# Antibody Fv design against a molybdopterin synthase sulfur carrier subunit

The target was the molybdopterin synthase sulfur carrier subunit from Actinomycetes.

Target sequence (residues cited without a prefix): MKTVQTTETAVVTLTVRYFAAAKAAAGTAEEQLEVPAGATIDEALAAARSRHDTEFARVLERCSFLLDEVAVRDKSQVVHEGATLDVLPPFAGG

Starting Fv (heavy chain H:, light chain L:, each numbered sequentially): VH: EVQLQESGPSLVKPSQTLSLTCSVTGDSKTMAYRNWIRKFPGNKLEYMGYILKKRPIVYNPSLESRISITRDTSKNQYYLQLNSVTTEDTATYFCARTDVDTFDTYWGQGTTLTVSS VL: QAVVTQESALTTSPGETVTLTCRSSTGAVTEDHYANWVQEKPDHLFTGLIGGTSNRVPGVPARFSGSLIGDKAALTITGAQTEDEAIYFCALLYNGLWVFGGGTKLTVL

Co-folded model of the target and the binder:
């Protein structure tokens, strides 16, 4: 029997890449995250915060993001399987 | 080993469009801001803007109505257009590459542009 | 609307340690300003020295170091040499836009 349907939640895996201050705070250049299918960028960032300390959370508040190399304007956007989320220094016009 | 070289006219008349090319050789494959900066007489540097990959593109607000920065990845070049120039745009123009992670910045040699009738 | 302020000129001697500073009109300079330092020599020869407060650009001599001292970004030259005579600019990042200081003319006598 392959699955127990009553509790199974489909997941997607994304790669988060950290740059500059975010890399220093994360202690790594990148990591894989698993989030529930349908999760937003905000929810993916919350999952990332839960794996790191309060300094990481503080740094993350001042970051800008790319999803698959496209600037993120709305963090309610859903992440897809195999997405790459880049965590960068702030962009102008914020 | 990253090297940048600006090219374009040295003289442009008022009201015309300035167009400059930055050619990049030895480029590393890391993510980078591709910047334009200009230096006025009197040692004043002004940051003009950057392009990061294809987007985002960011301009100094003082230039926003007149500036365009674009990129041709197949030629490893990026470009500055500045419309409606005046004598106040006379300056030495530099392109520069700033690594997003380390902020290592490599500068071009600069090209002096005079705006005169 | 930020203004970045540097000493207009400093004089040092070969072998001495000199520190150049970079002040922000908006308050203390922090790691979030990503202070960059660049050296200008004659004929518009610009060389990046320091990025992101303290990261030395590859190939830059070890006598150059960047830091935060008090409320300012700082460039320290430990054991200045005659070839270090130049103009030094700092730049600070504000909401994704760089603002340059007015430059410090360093004389080495």
């Amino acid at each position: 029997m392959k699955t127990v349907q009553t509790t199974e939640t489909a997941v997607v895996t994304l790669t988060v890449r950290y740059f500059a201050a975010a890399k220093a705070a994360a202690g790594t250049a990148e990591e894989q995250l698993e989030v529930p299918a349908g999760a937003t960028i905000d929810e993916a960032l919350a999952a990332a915060r839960s794996r790191h300390d309060t300094e990481f959370a503080r740094v993350l508040e001042r970051c800008s993001f790319l999803l698959d190399e496209v600037a993120v304007r709305d963090k309610s956007q859903v992440v897809h399987e195999g997405a790459t989320l880049d965590v960068l220094p702030p962009f102008a016009g914020g | 080993e990253v090297q940048l070289q600006e090219s374009g006219p040295s003289l442009v008349k008022p009201s015309q469009t300035l167009s400059l090319t930055c050619s990049v050789t030895g480029d590393s494959k890391t993510m980078a801001y591709r910047n334009w900066i200009r230096k006025f007489p009197g040692n004043k540097l002004e940051y003009m803007g950057y392009i990061l990959k294809k987007r985002p593109i960011v301009y100094n607000p003082s230039l926003e109505s007149r500036i365009s920065i674009t990129r041709d990845t197949s030629k490893n070049q990026y470009y500055l257009q500045l419309n409606s120039v005046t004598t106040e745009d006379t300056a030495t123009y530099f392109c520069a590459r700033t690594d997003v992670d380390t902020f290592d910045t490599y500068w071009g040699q600069g090209t002096t542009l005079t705006v005169s009738s | 609307q930020a203004v970045v302020t540097q000493e207009s000129a400093l004089t040092t001697s070969p072998g001495e340690t000199v520190t150049l500073t970079c002040r922000s009109s908006t308050g203390a300079v922090t790691e979030d300003h990503y202070a960059n330092w660049v050296q200008e020599k004659p004929d518009h020869l610009f060389t990046g020295l320091i990025g992101g407060t303290s990261n030395r650009v590859p190939g830059v001599p070890a006598r150059f170091s960047g830091s935060l001292i008090g409320d300012k970004a700082a460039l320290t030259i430990t054991g200045a040499q005659t070839e270090d005579e130049a103009i030094y600019f700092c730049a600070l990042l504000y909401n994704g836009l760089w603002v340059f200081g007015g430059g410090t003319k360093l004389t080495v006598l």

All structures and binding outcomes described here were predicted by computation, and none came from an experiment.

## 1. H:K53W, H:F103V and L:G96P

In the starting design, H:K53 formed a salt bridge with target residue E69, H:F103 rested on P89, and L:G96 grazed P90, F91 and A92. With tryptophan, valine and proline in their places, the variant scored far below the start, which remained the working design.

No reliable complex was predicted. Loss of the salt bridge or a proline-strained CDR-L3 could have been responsible, but the effects were not separated.

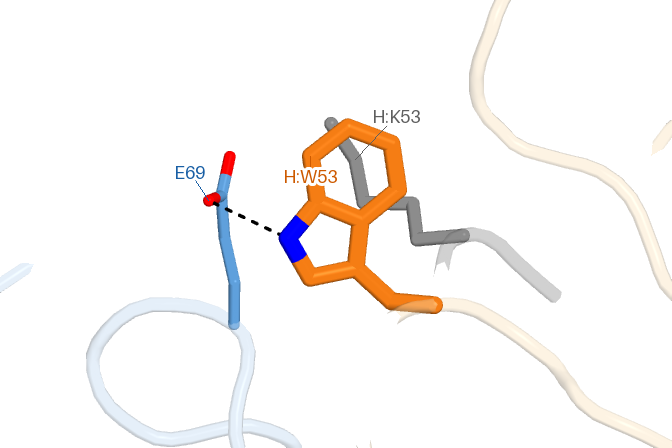
H:K53W beside E69, with the old side chain in gray, the new one in orange and the target in blue. Each close-up shows one of several predicted models, with close polar atoms joined by dashes; the discussion ignores those that don't recur across predictions.

## 2. H:Y50R, H:L52Y and H:F103Y

These changes replaced H:Y50, which brushed F91 and A92, H:L52, which lay against F91, and H:F103, which met P89. Predicted affinity was much lower, and all three were dropped.

The Fv could not be placed with confidence. H:F103Y alone was tolerated in a later background, so suspicion fell on the charge and bulk added to CDR-H2 beside the nonpolar F91.

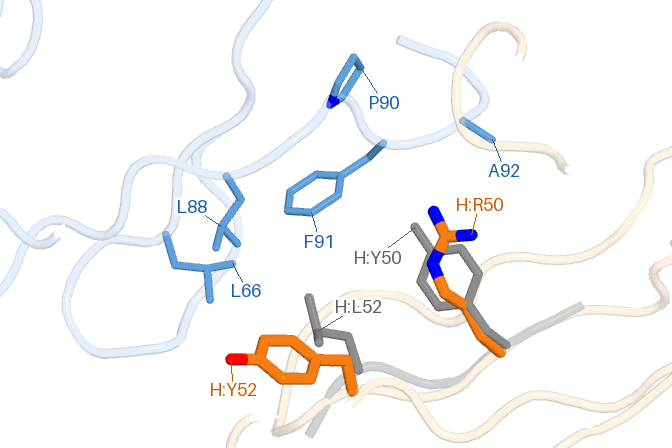
H:L52Y and H:Y50R overlaid on the earlier pose, near L66, L88, P90, F91 and A92.

## 3. H:P56A

The ring of H:P56 in CDR-H2 sat against F91. Its replacement by alanine was favored by the calculation, and this variant became the working design.

The alanine only skimmed L66, E69 and A71, but its neighbors rearranged. H:R55 settled against V70 and made a main-chain hydrogen bond with the backbone of A71, while H:Y50 took over the F91 contact from H:L52. Proline restricts backbone geometry, so removing it probably let the loop pair with this stretch of the target.

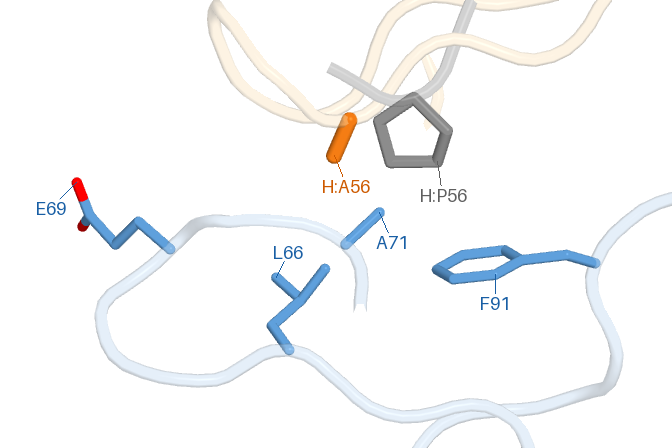
H:P56A with L66, E69, A71 and F91.

## 4. H:R55K, H:V100I and H:D101Y

Before these changes, H:R55 engaged V70 and A71, and H:V100 in CDR-H3 touched F19 and P89. H:D101 had a hydrogen bond to the A20 backbone and a salt bridge with K23. The variant was strongly disfavored and was discarded.

It gave no dependable pose. H:D101Y was a plausible cause, since a large neutral ring cannot reproduce a carboxylate's charge pairing, although the two milder changes may have contributed.

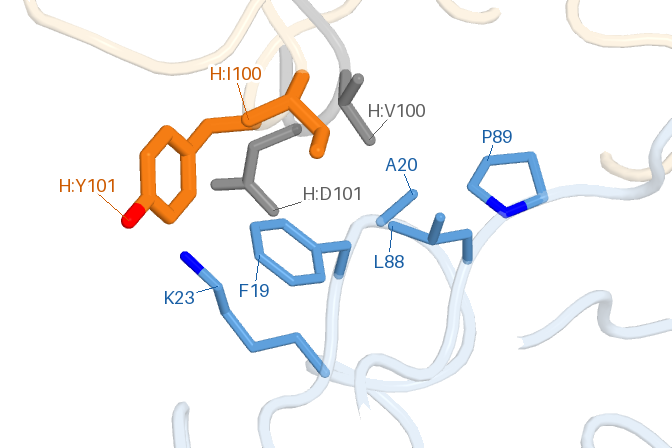
H:D101Y and H:V100I superimposed on the earlier pose, with F19, A20, K23, L88 and P89.

## 5. H:L52M

H:L52, which by now leaned on L66 in a target strand, was changed to methionine. This scored below the working design, so leucine stayed.

Methionine contacted L88 instead, and H:F103 came away from P89. The branched leucine may have fitted L66 better than a longer, more flexible chain of similar hydrophobicity.

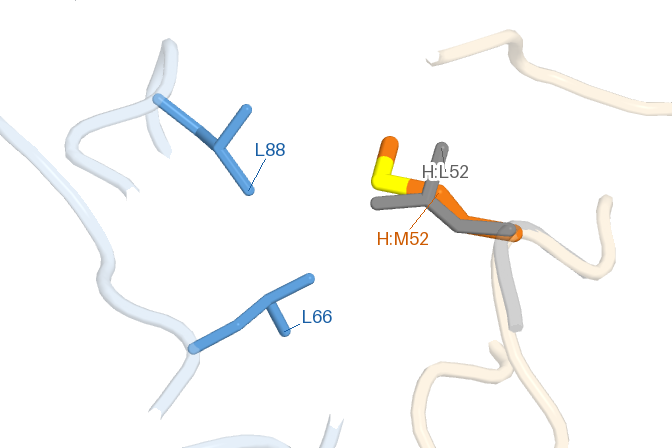
H:L52M with L66 and L88.

## 6. L:D32I

Isoleucine replaced L:D32 of CDR-L1, which lay against the helix residue R62 and formed a salt bridge with it. Predicted affinity was essentially unchanged, and the aspartate was retained.

Isoleucine still touched R62, without the charge pair. Elsewhere, A92 exchanged its contact with H:V58 for one with L:N95. The salt bridge seemed to be worth little more than nonpolar contact with the arginine.

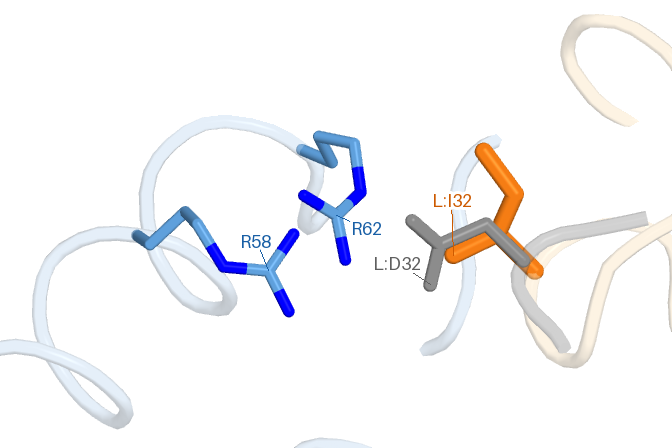
L:D32I with R58 and R62.

## 7. H:F103Y

This change added a hydroxyl to H:F103, the CDR-H3 ring resting on P89. The variant scored about level with the working design and was not adopted.

The pose nevertheless shifted. The tyrosine met A20 and A92, H:Y33 and H:T98 reached F91, and H:T105 reached G94. Meanwhile, H:V58 left F91 and A92, and L:Y34 left P89. Gains and losses along the target's C-terminal tail apparently cancelled.

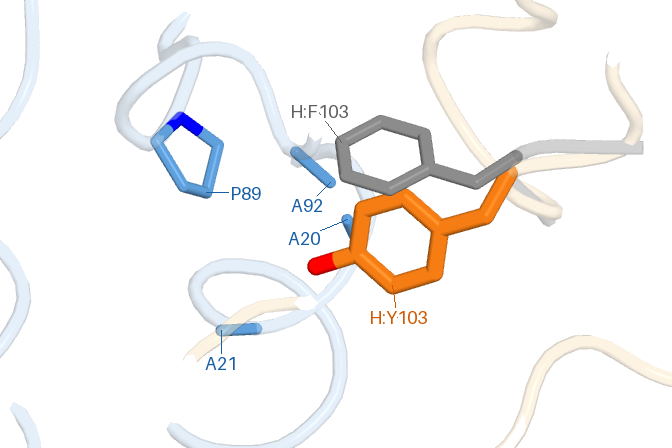
H:F103Y with A20, A21, P89 and A92.

## 8. H:V58T

H:V58 in CDR-H2 made nonpolar contact with F91 and A92. With the similarly shaped threonine there, predicted affinity was lower, and valine was kept.

Threonine held only A92, and the backbone hydrogen bond between H:R55 and A71 disappeared. A hydroxyl was probably a poorer partner than a methyl for the F91 ring.

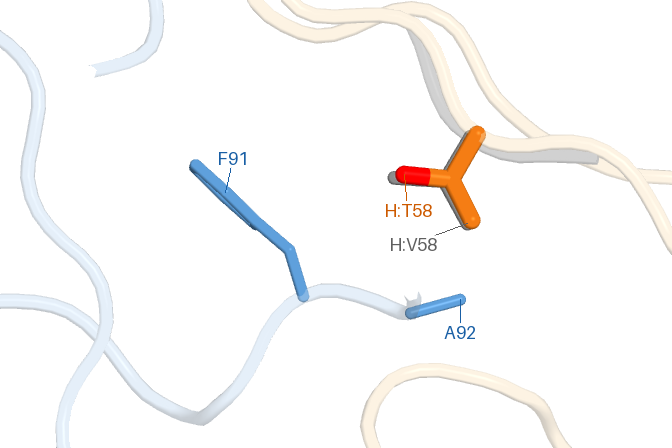
H:V58T with F91 and A92.

## 9. H:V58I

The same valine, against F91 and A92, was next lengthened to isoleucine. The calculation disfavored this too, leaving the working design as it was.

Isoleucine kept both contacts, yet the bond from H:R55 to A71 was again lost. Hydrophobicity was therefore not sufficient. The shared loss suggested that, in this pose, either added polarity or added bulk at H:V58 disturbed the loop's backbone pairing.

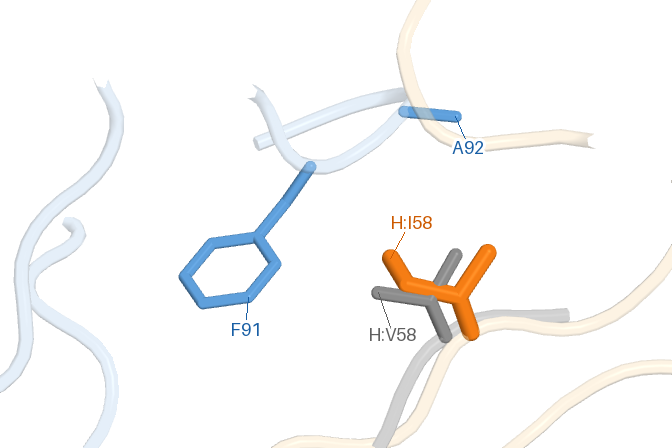
H:V58I with F91 and A92.

## 10. H:K53R, H:V100E and L:D32H

This variant altered H:K53 and L:D32, the salt-bridge partners of E69 and R62, along with H:V100, which sat on F19 and P89. It scored far below the working design and was set aside.

No trustworthy pose emerged. Forcing a glutamate against a hydrophobic patch seemed the likeliest problem, because burying an unpaired charge is costly, but H:V100E was never tested alone.

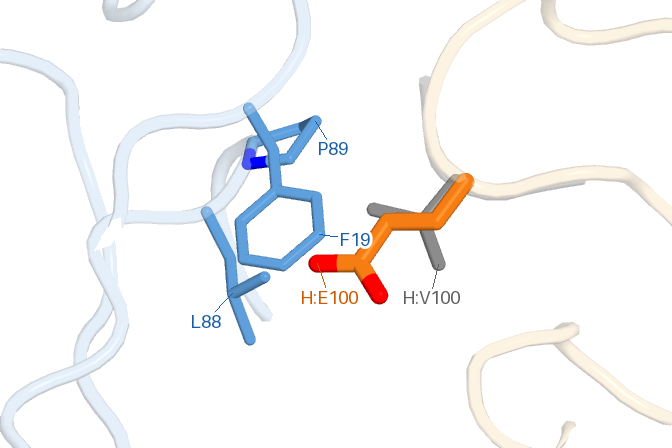
H:V100E overlaid on the earlier pose, with F19, L88 and P89.

## 11. H:D101R

Arginine reversed the charge of H:D101, the partner of K23 and the A20 backbone. Predicted affinity was far lower, so the aspartate remained.

This one change was enough to leave the complex without a credible pose. Arginine would likely repel K23 and fail to reproduce the short aspartate's hydrogen bond. A need for the carboxylate also fitted variant 4.

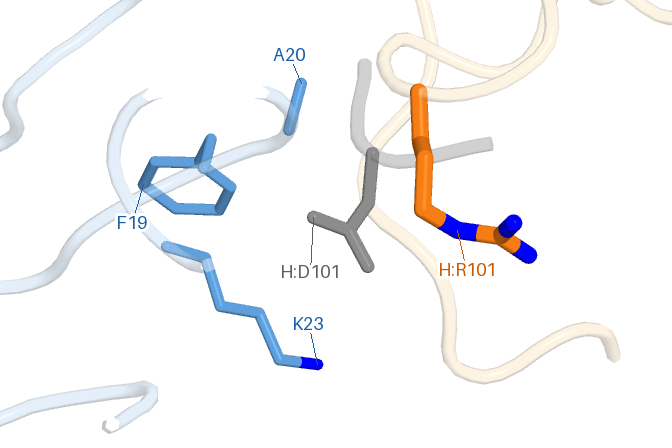
H:D101R with F19, A20 and K23.

## 12. L:L93N

L:L93 in CDR-L3, which made only glancing contact with P90, became asparagine. The calculation showed no real preference, and the change was not carried forward.

Asparagine had no persistent target contact, and H:Y50 lost its hold on F91. The light-chain position appeared peripheral enough to accept either side chain.

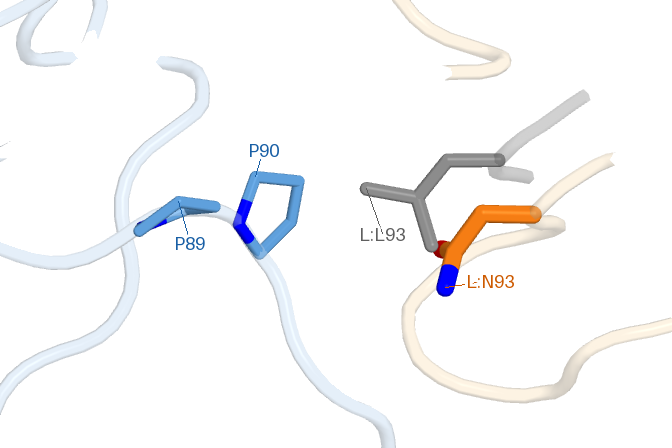
L:L93N with P89 and P90.

## 13. H:F103Q, L:V57Q and L:G96K

Glutamines replaced H:F103, on P89, and L:V57, which had no regular target contact. Lysine replaced L:G96, at the fringe of P90, F91 and A92. The combination scored above the working design and took its place.

The pose moved, with H:Q103 against A92, L:K96 just reaching S64, and L:Q57 still off the interface. H:Y33 gained F91, H:V58 released F91 and A92, and L:Y34 moved from P89 to P90 and A92. The partial resemblance to variant 7 suggested that replacing H:F103 let the tail reseat, but the gain could not be assigned to any one change.

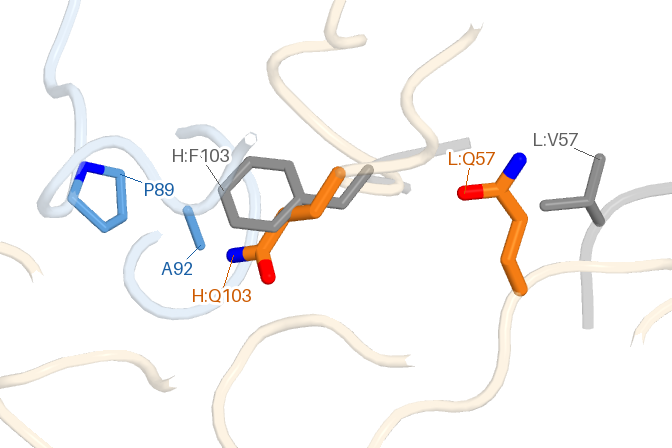
H:F103Q and L:V57Q, with P89 and A92.

## 14. H:K54R

H:K54 in CDR-H2 had no lasting contact with the target. Exchanging it for arginine left predicted affinity about the same, and lysine was kept.

Arginine found no partner either, consistent with a charge-preserving change outside the interface.

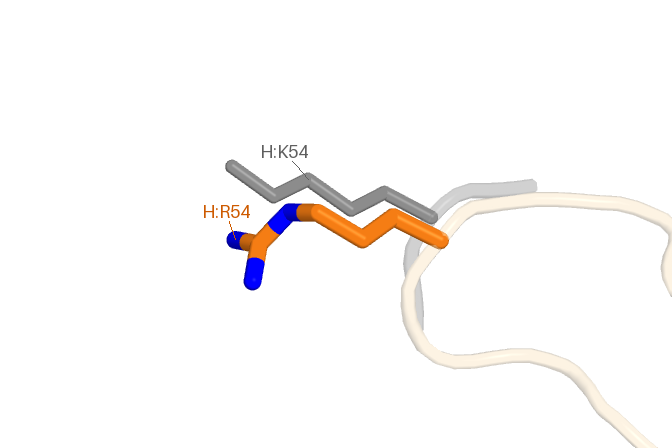
H:K54R, with no target residue near enough to draw.

## 15. L:D32I

Isoleucine was tried again at L:D32, which still formed its salt bridge with R62 in the shifted pose. The variant scored on a par with the working design and was not taken up.

Isoleucine stayed against R62, and H:M31 picked up L66. As in variant 6, the charge pair appeared dispensable.

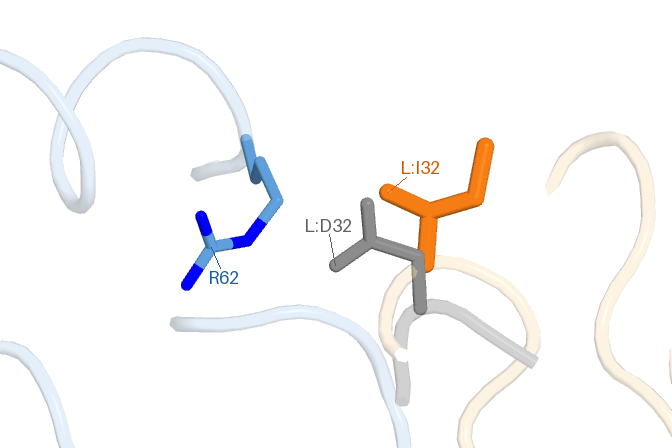
L:D32I with R62.

## 16. H:D104R

This change reversed the charge of H:D104, a CDR-H3 residue without a stable target contact. Predicted affinity was higher, and the change joined the working design.

Arginine made no consistent contact either, so the contacts did not explain the gain. An effect on loop shape or longer-range electrostatics was possible.

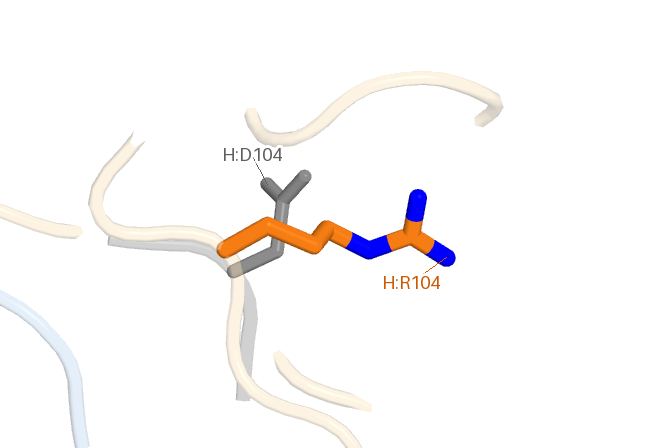
H:D104R, with no target residue within drawing range.

## Final design

Variant 16 was the best overall, with a predicted affinity far higher than that of the start and a confidently modelled interface. It carried H:P56A, H:F103Q, H:D104R, L:V57Q and L:G96K.

Final sequence: VH: EVQLQESGPSLVKPSQTLSLTCSVTGDSKTMAYRNWIRKFPGNKLEYMGYILKKRAIVYNPSLESRISITRDTSKNQYYLQLNSVTTEDTATYFCARTDVDTQRTYWGQGTTLTVSS VL: QAVVTQESALTTSPGETVTLTCRSSTGAVTEDHYANWVQEKPDHLFTGLIGGTSNRQPGVPARFSGSLIGDKAALTITGAQTEDEAIYFCALLYNKLWVFGGGTKLTVL

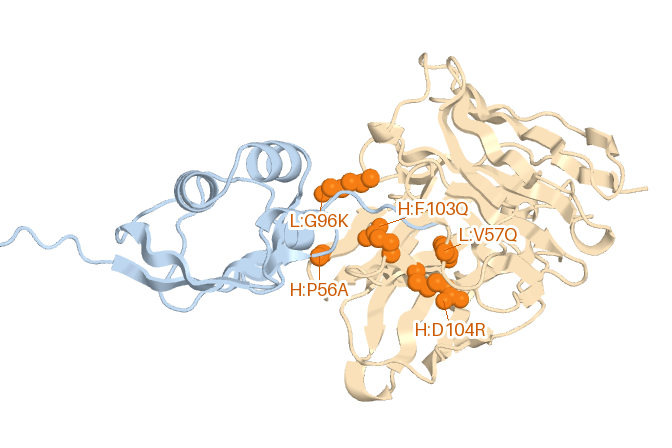
The whole final complex, with the target in pale blue, the Fv in pale orange and side chains that differ from the start as orange spheres.

## What the predictions favored

The clearest preference was for a short acidic side chain at H:D101, pairing with K23 and the A20 backbone. Nonpolar residues covered the target's strands, with H:M31 and H:V100 on F19 and H:L52 on L66. In CDR-H2, alanine was favored over proline at H:56, alongside backbone pairing between H:R55 and A71. The positive H:K53 kept its salt bridge to E69, though its value was never isolated.

In the final model, the target's tail lay among aromatic and neutral polar side chains. H:Y33, H:N35, H:Y47, H:T98 and L:W98 surrounded F91, and L:Y34 met P90. H:Q103 and L:N36 hydrogen-bonded to the backbones of A92 and G94, respectively. Opposite R62, aspartate and isoleucine served about equally, while away from direct contact arginine was favored over aspartate at H:104.

The predictions argued against arginine at H:101, methionine at H:52 and, in the earlier pose, threonine or isoleucine at H:58. More tentatively, since the evidence came from combined changes, they disfavored new charges at H:50 and H:100, beside the target's phenylalanines.